The target was an Ancylostoma SXP/RAL-2 family protein with an Ani s 5-like cation-binding domain: MFLLLLYTAIVGVAICRPQMGTHMNASFPSGELSEEELQEYCSFMKIIRDTAMTKDQKLEKVRAMLANESAEETKEALEQTQLAIDLNDFLMDQAKNASPKVKEAIFKIYDLLCDATFLKKTPEQKVAEIEAVVNNLNDSEKKELEQLDEVSKKKAKELGIELPSQITKKRR

The starting design was a 69-residue minibinder: SKEFEEFLEKSNEKAEEIEEAKKNKKDPEEIRKLKIEFLRFWEENSGPFRKKYPIFFAIFPFLLPFILL

Modelled complex:
């Protein structure tokens, strides 16, 4: 339940509820993410982003959120949480060392991704808002952001995280 | 699983469509449409995999803006 809510919040899709999805004709999303579901997502993101917590402290908080999961599922989820912490820490370190405008853009986008209002928007609206943040950058700053993207993809690969844009290029 | 690998492969194809359009200097509006299609594809197709690969989908949004640049 908890982890499902995280992805639903990010992509704005309806949560599986035992309602009607009922028939194929009534397989519409049952509605928007609830505020509780969004709050659970934001709690996870706050844990991952919290600079005052150690990795071990973050893992323990996530373990508490997984209390209703099986031991095997919990182990797998915590292994993946470790990777998310490592990647987030790397990305935040890169952003901290970026030029002021690029740093501001990265954090503004991160804040959007944790904003319940943003997460409920259509794909069209989400893309427009992200583009607006990037379009405040000049050409040199946009190039810097692109270089950070490449470094981030490389780091994700080093951590063993498979990303869509890296899978076809990377094998072998 | 095969289904997840196919989802990732299709996601990569759509991400590469965006990058190829940028490289070929396509109309900005066309590039925006490809970005919207990518995000819509994720929203419509990621559901089955979120429960099975929960943390992969938690960290993907940290990289999503970079994909859409």
């Amino acid at each position: 339940m908890f982890l499902l809510l995280l992805y639903t919040a990010i992509v704005g899709v309806a949560i599986c509820r035992p309602q009607m999805g009922t028939h194929m004709n009534a397989s519409f999303p049952s509605g928007e993410l609830s505020e509780e579901e969004l709050q659970e997502y934001c709690s996870f993101m706050k844990i991952i982003r919290d600079t005052a917590m150690t990795k071990d402290q973050k893992l323990e908080k996530v373990r508490a959120m997984l209390a209703n999961e099986s031991a095997e599922e919990t182990k797998e989820a915590l292994e993946q949480t470790q990777l998310a912490i490592d990647l987030n820490d790397f990305l935040m370190d890169q952003a901290k060392n970026a030029s002021p405008k690029v740093k501001e853009a990265i954090f503004k986008i991160y804040d959007l991704l944790c904003d319940a209002t943003f997460l409920k928007k259509t794909p069209e609206q989400k893309v427009a808002e992200i583009e607006a943040v990037v379009n405040n950058l000049n050409d040199s700053e946009k190039k810097e952001l692109e270089q950070l993207d490449e470094v981030s993809k490389k780091k994700a690969k080093e951590l063993g995280i498979e990303l869509p844009s890296q899978i076809t290029k990377k094998r072998r | 699983s095969k289904e997840f690998e196919e989802f990732l492969e299709k996601s990569n194809e759509k991400a590469e469509e965006i990058e190829e359009a940028k490289k070929n200097k396509k109309d900005p509006e066309e590039i925006r449409k490809l970005k919207i299609e990518f995000l819509r594809f994720w929203e419509e197709n990621s559901g089955p995999f979120r429960k099975k690969y929960p943390i992969f989908f938690a960290i993907f949004p940290f990289l999503l803006p970079f994909i859409l640049l």

The site was largely helical. The binder's third helix lay against hydrophobic target residues including F44, M45, I109 and L113, while its second helix met the more charged stretch from target P123 to E131. Every structure and every gain, loss or tie below was computed, not measured. Mutations always refer to the binder.

## Trial 1: L39W/I55H/L69F

Binder L39 packed on target P123 and K126, I55 on A77 and Q80, and L69 on V134 and L145. Predicted binding was reduced, so the starting design remained the parent sequence. W39 kept the same partners, but H55 and F69 found no steady ones, suggesting that lost packing was the cost.

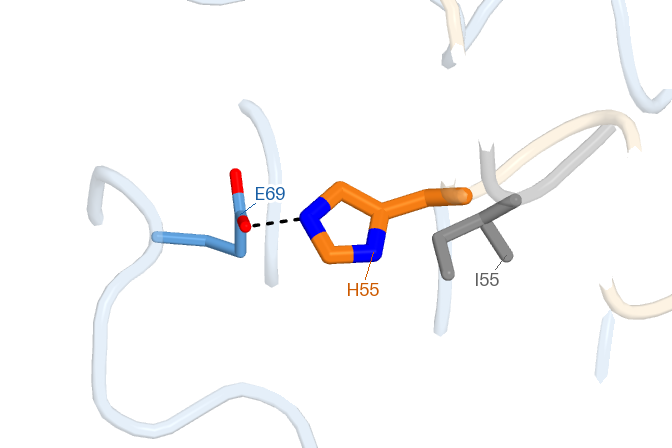
I55H near target E69, with the old binder overlaid on the new pose, the old side chain gray, the new one orange and target residues blue. Only one of the repeated predictions is pictured each time, with dashes for its possible hydrogen bonds; the text follows the consensus of the predictions, so the two can differ.

## Trial 2: N12D/I55F/A58M

Binder N12 had no steady contact, I55 touched target A77 and Q80, and A58 touched F44. Computed binding went up, and all three mutations entered the parent sequence. D12 packed on target P164 and S165 and hydrogen-bonded to the S165 backbone, while F55 and M58 lay on A77 and F44. A new polar anchor and larger hydrophobic side chains could each have helped.

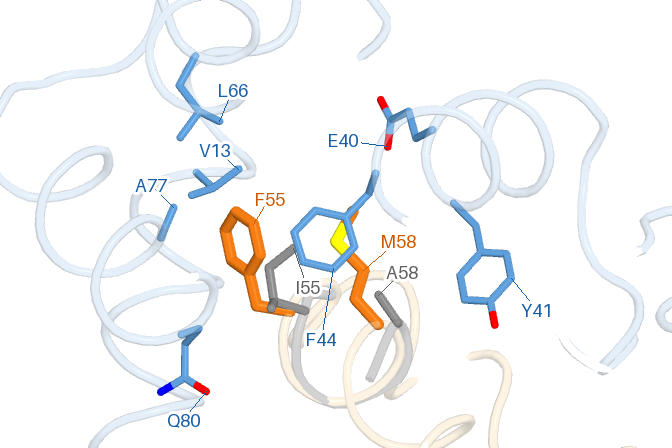
I55F and A58M near target F44, A77 and Q80, with the old binder overlaid on the new pose.

## Trial 3: Y53M/F62S

Binder Y53 rested on target Y7, and F62 on M45, I48, A84 and N88. Predicted binding was essentially unchanged, and neither mutation was kept. Both new residues only grazed the target. The contacts do not explain why losing so much aromatic packing was tolerated.

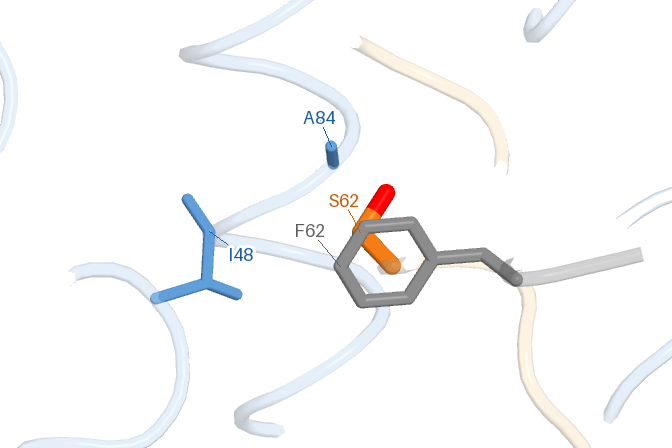
F62S near target I48 and A84, with the old binder overlaid on the new pose.

## Trial 4: E5D/R50K/F60A

Binder E5 brushed target T168, R50 packed on L33 and hydrogen-bonded to the G31 backbone, and F60 had no steady partner. Computed binding went down, leaving the parent sequence in place. D5 reached target I167 and K170, and A60 grazed T8. K50 kept L33 but lost the hydrogen bond, which may favor arginine's broader guanidinium group.

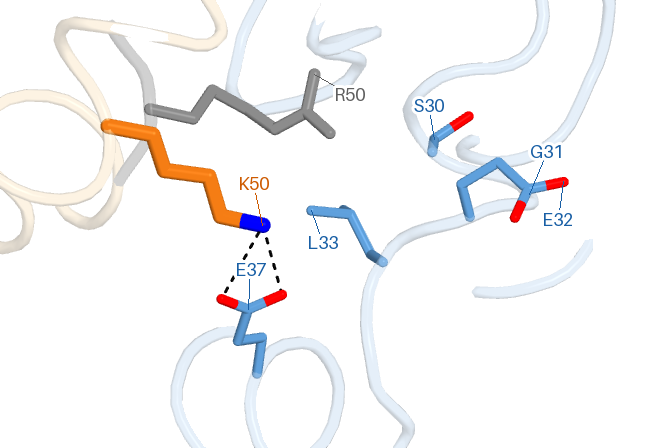
R50K beside target G31, L33 and E37.

## Trial 5: F4H/L8P/E43F

Binder F4 made no steady contact, L8 brushed target P164 and T168, and E43 packed on P123. Predicted binding held about level, and the set was dropped. H4 stayed free, P8 met target P164, S165 and T168, and F43 met L33, K126 and the G31 backbone. The binder adopted a different pose, making individual effects hard to read.

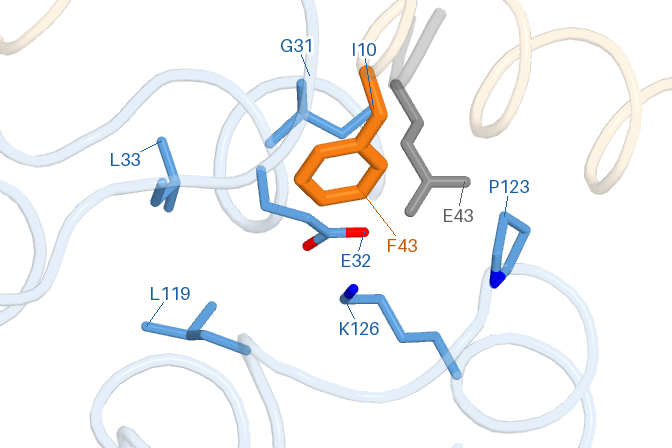
E43F among target G31, L33 and K126.

## Trial 6: R40D/L64Q/L69W

Binder R40 formed a salt bridge with target E124, L64 packed on L113, and L69 on L145 and D149. Predicted binding was reduced, and the parent sequence stood. W69 met target I109 and L145, but D40 lost the salt bridge and Q64 left L113. Reversing a paired charge and making a hydrophobic contact polar were both plausible costs.

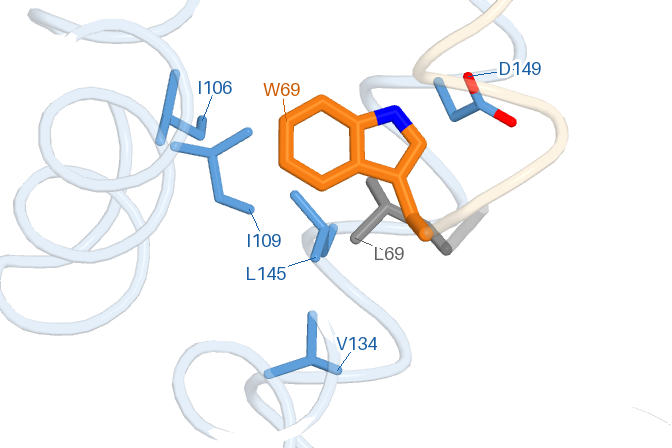
L69W near target I109, L145 and D149.

## Trial 7: P54R/P61Y

Binder P54 had no steady partner, and P61 touched target Y41. The pair improved predicted binding and joined the parent sequence. R54 formed salt bridges with target E40 and E69. Y61 packed on target L33, Y41, M45 and L113 and hydrogen-bonded to the L113 backbone. Tyrosine probably suited a hydrophobic patch with a polar edge, though its share cannot be separated from arginine's.

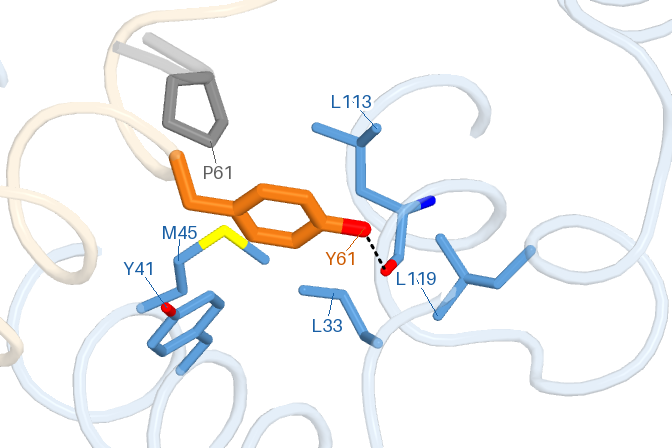
P61Y among target L33, Y41, M45 and L113.

## Trial 8: L8K/E44I/F60Q

Binder L8 lay on target Y7, while E44 and F60 had no steady contacts. Computed binding went up, and these mutations were carried forward. K8 touched target T8, I44 stayed free and Q60 skimmed P164. The benefit may have been indirect: the pose shifted, and binder D12 gained hydrogen bonds to target T168 and the Q166 backbone.

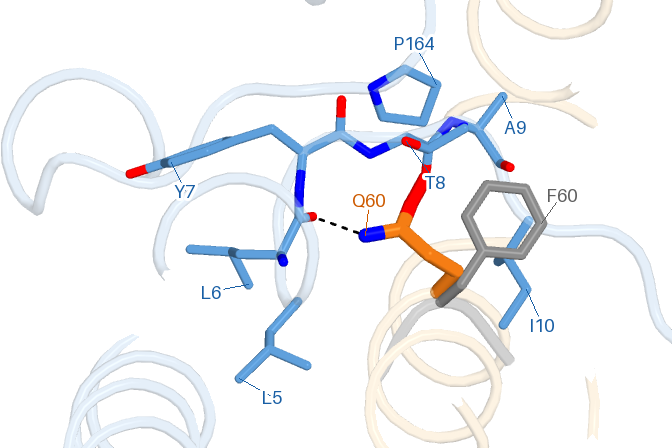
F60Q near target Y7, T8 and P164.

## Trial 9: L39F/F62L/P65A

Binder L39 touched target P123 and K126, F62 sat among M45, I48, A84, L87, N88 and Y110, and P65 packed on I109, Y110 and L113. Predicted binding was greatly reduced, and the set was discarded. F39 traded target K126 for V127, L62 kept only M45, A84 and Y110, and A65 barely reached the target. Thinner packing may have mattered, but the earlier tolerance of F62S argues against blaming position 62 alone.

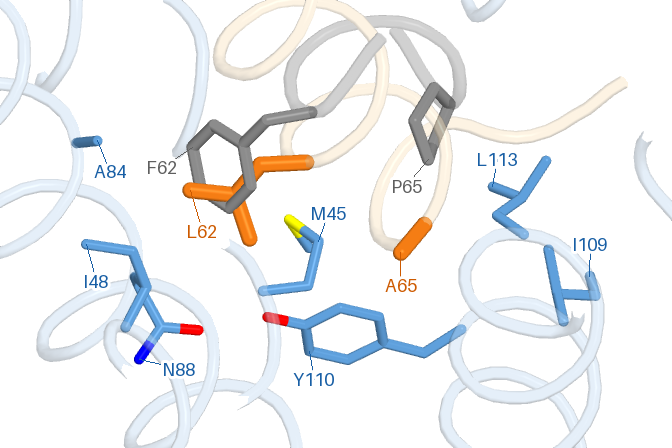
F62L and P65A near target M45, Y110 and L113.

## Trial 10: L39Q/F55A

Binder L39 packed on target P123 and K126, and F55 on F44 and A77. Computed binding went down sharply, so neither mutation stayed. Q39 touched target V11 and P123, while A55 kept only A77. Both changes removed hydrophobic surface, a likely cost, and binder E16 also lost its salt bridge to target K169.

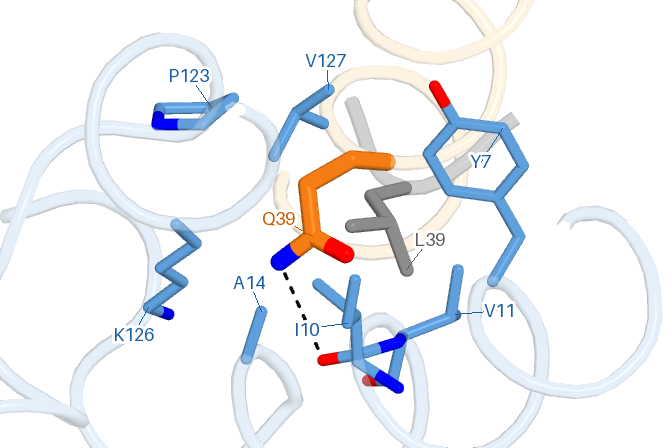
L39Q near target V11, P123 and K126.

## Trial 11: I67F/L69H

Binder I67 touched target P164, and L69 touched I109. The pair greatly reduced predicted binding and was set aside. F67 spread across target L163 to S165, and H69 met V134 and L145 and hydrogen-bonded to D149. These added contacts do not explain the drop, although binder D12 lost its bond to target Q166 and binder F66 left L163.

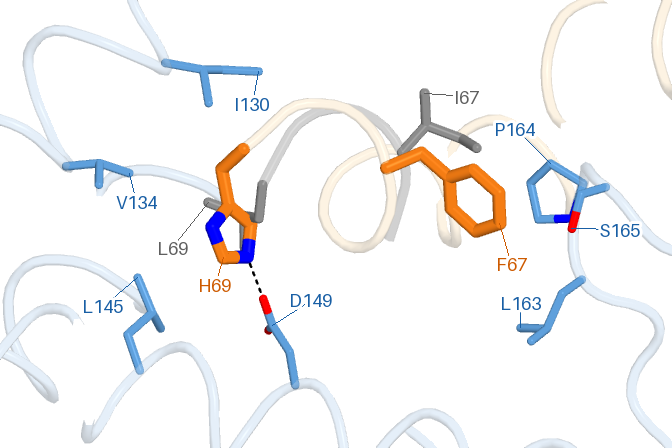
I67F and L69H near target L145, D149 and P164.

## Trial 12: K8L/M58F/I67V

Binder K8 touched target T8, M58 packed on E40, Y41, F44 and M65, and I67 on P164. Computed binding went down steeply, and the parent sequence was retained. L8 moved to target I167, V67 moved to L6, and F58 lost M65. The shifted pose also cost binder D12 its hydrogen bonds to target Q166 and T168, a possible contributor.

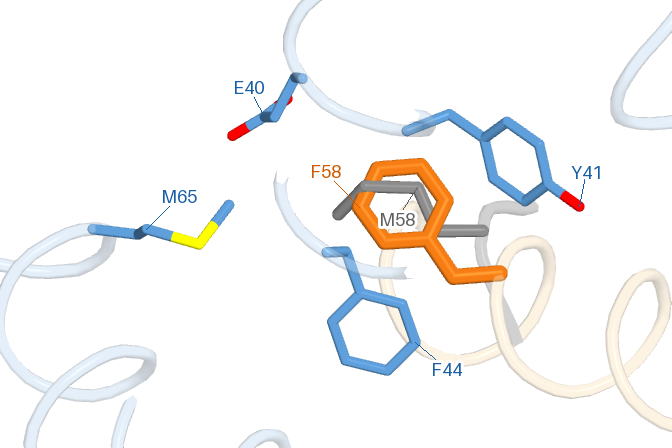
M58F among target E40, Y41, F44 and M65.

## Trial 13: A15M/R50A/F57Y

Binder A15 packed on target P164 and S165, and F57 grazed Y41. R50 touched target L33, hydrogen-bonded to the E32 backbone and paired with E37. Predicted binding was much reduced, and nothing was kept. M15 retained only target S165, while A50 and Y57 had no steady contacts. Losing arginine's polar network was a likely factor.

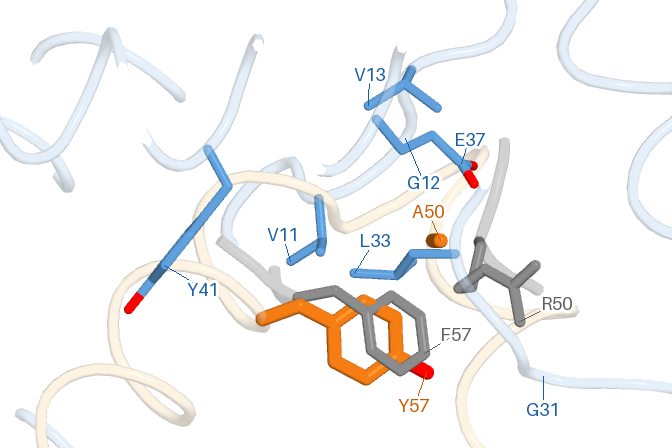
R50A and F57Y near target L33, E37 and Y41.

## Trial 14: K8L/I59M/Q60I

Binder K8 lay on target T8, I59 on F44 and Q80, and Q60 skimmed P164. With computed binding far down, the parent sequence stayed. M59 traded target Q80 for A84, and L8 and I60 had no steady partners. Leaving these two greasy side chains unpaired may have hurt, as may the loss of backbone hydrogen bonds from binder D12 and R54.

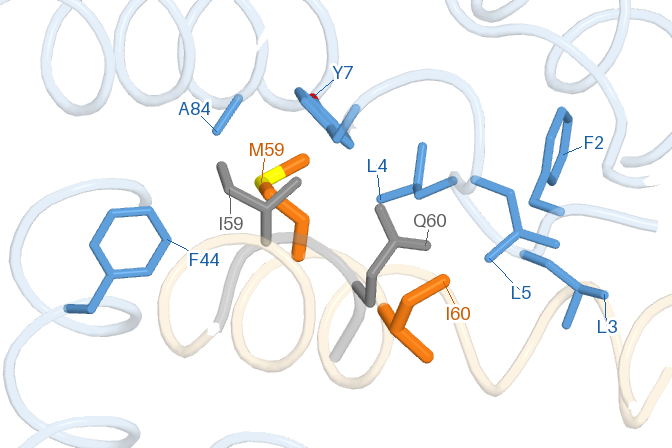
I59M and Q60I near target Y7, F44 and A84.

## Trial 15: R32K/F38I/R50T

Binder R32 paired with target E131, F38 packed on I10, and R50 engaged E32, L33 and E37. Predicted binding was reduced, and the mutations were dropped. K32 preserved its salt bridge, but I38 lost target I10 and T50 only brushed E37. Those two shorter side chains probably lacked the reach.

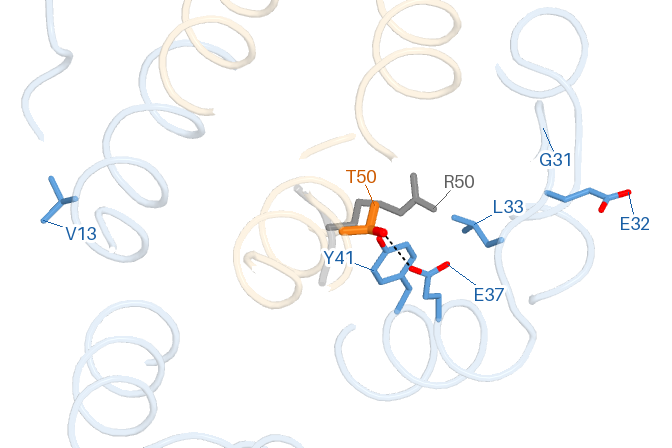
R50T beside target E32, L33 and E37.

## Trial 16: M58L/Q60Y

Binder M58 packed on target E40, Y41, F44 and M65, while Q60 grazed P164. Predicted binding was about unchanged, and the parent sequence remained. L58 lost target M65, and Y60 packed on P164. A new salt bridge from binder E9 to target R171 may have offset D12's lost bond to Q166.

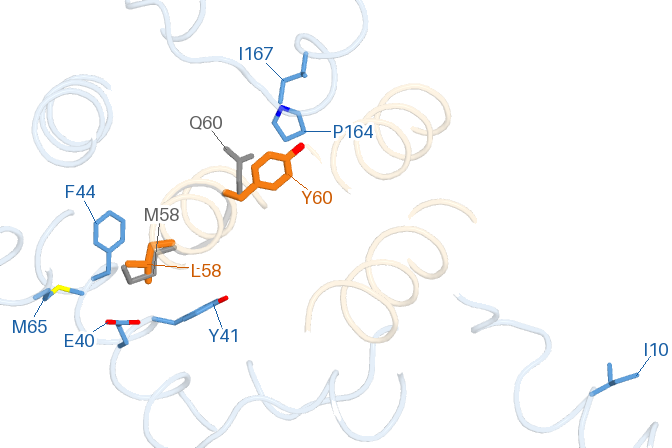
M58L and Q60Y near target F44, M65 and P164.

## The best design and what the target favors

The best design came from trial 8 and carried L8K/N12D/E44I/P54R/I55F/A58M/F60Q/P61Y: SKEFEEFKEKSDEKAEEIEEAKKNKKDPEEIRKLKIEFLRFWEINSGPFRKKYRFFFMIQYFLLPFILL

Its predicted binding was greatly improved over the start, with a confidently modelled interface.

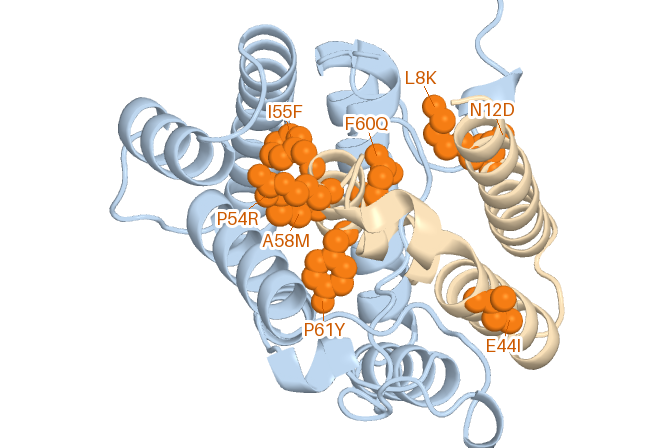
The final complex, with the target pale blue, the binder pale orange and side chains that differ from the start as orange spheres.

No mutation was tested alone, so these preferences are inferences. The predictions favor a hydrophobic third helix: binder F55, M58 and I59 around target F44, Y61 against Y41 and L113, and P65 against I109. Binder F62 packed widely, yet serine was tolerated there in an earlier parent sequence.

Around that core, the predictions favor binder arginines at 40, 50 and 54, facing target E124, E37 and E40/E69, and a positive charge at 32 facing E131. They also favor binder D12, hydrogen-bonding along target Q166 to T168.

They argue against replacing binder R50, L39 or L69, since every set that did so reduced predicted binding. The same held for histidine or alanine at binder position 55, and for restoring leucine at 8. Extra local contacts did not reliably raise predicted binding, because mutations often shifted the pose and broke contacts elsewhere.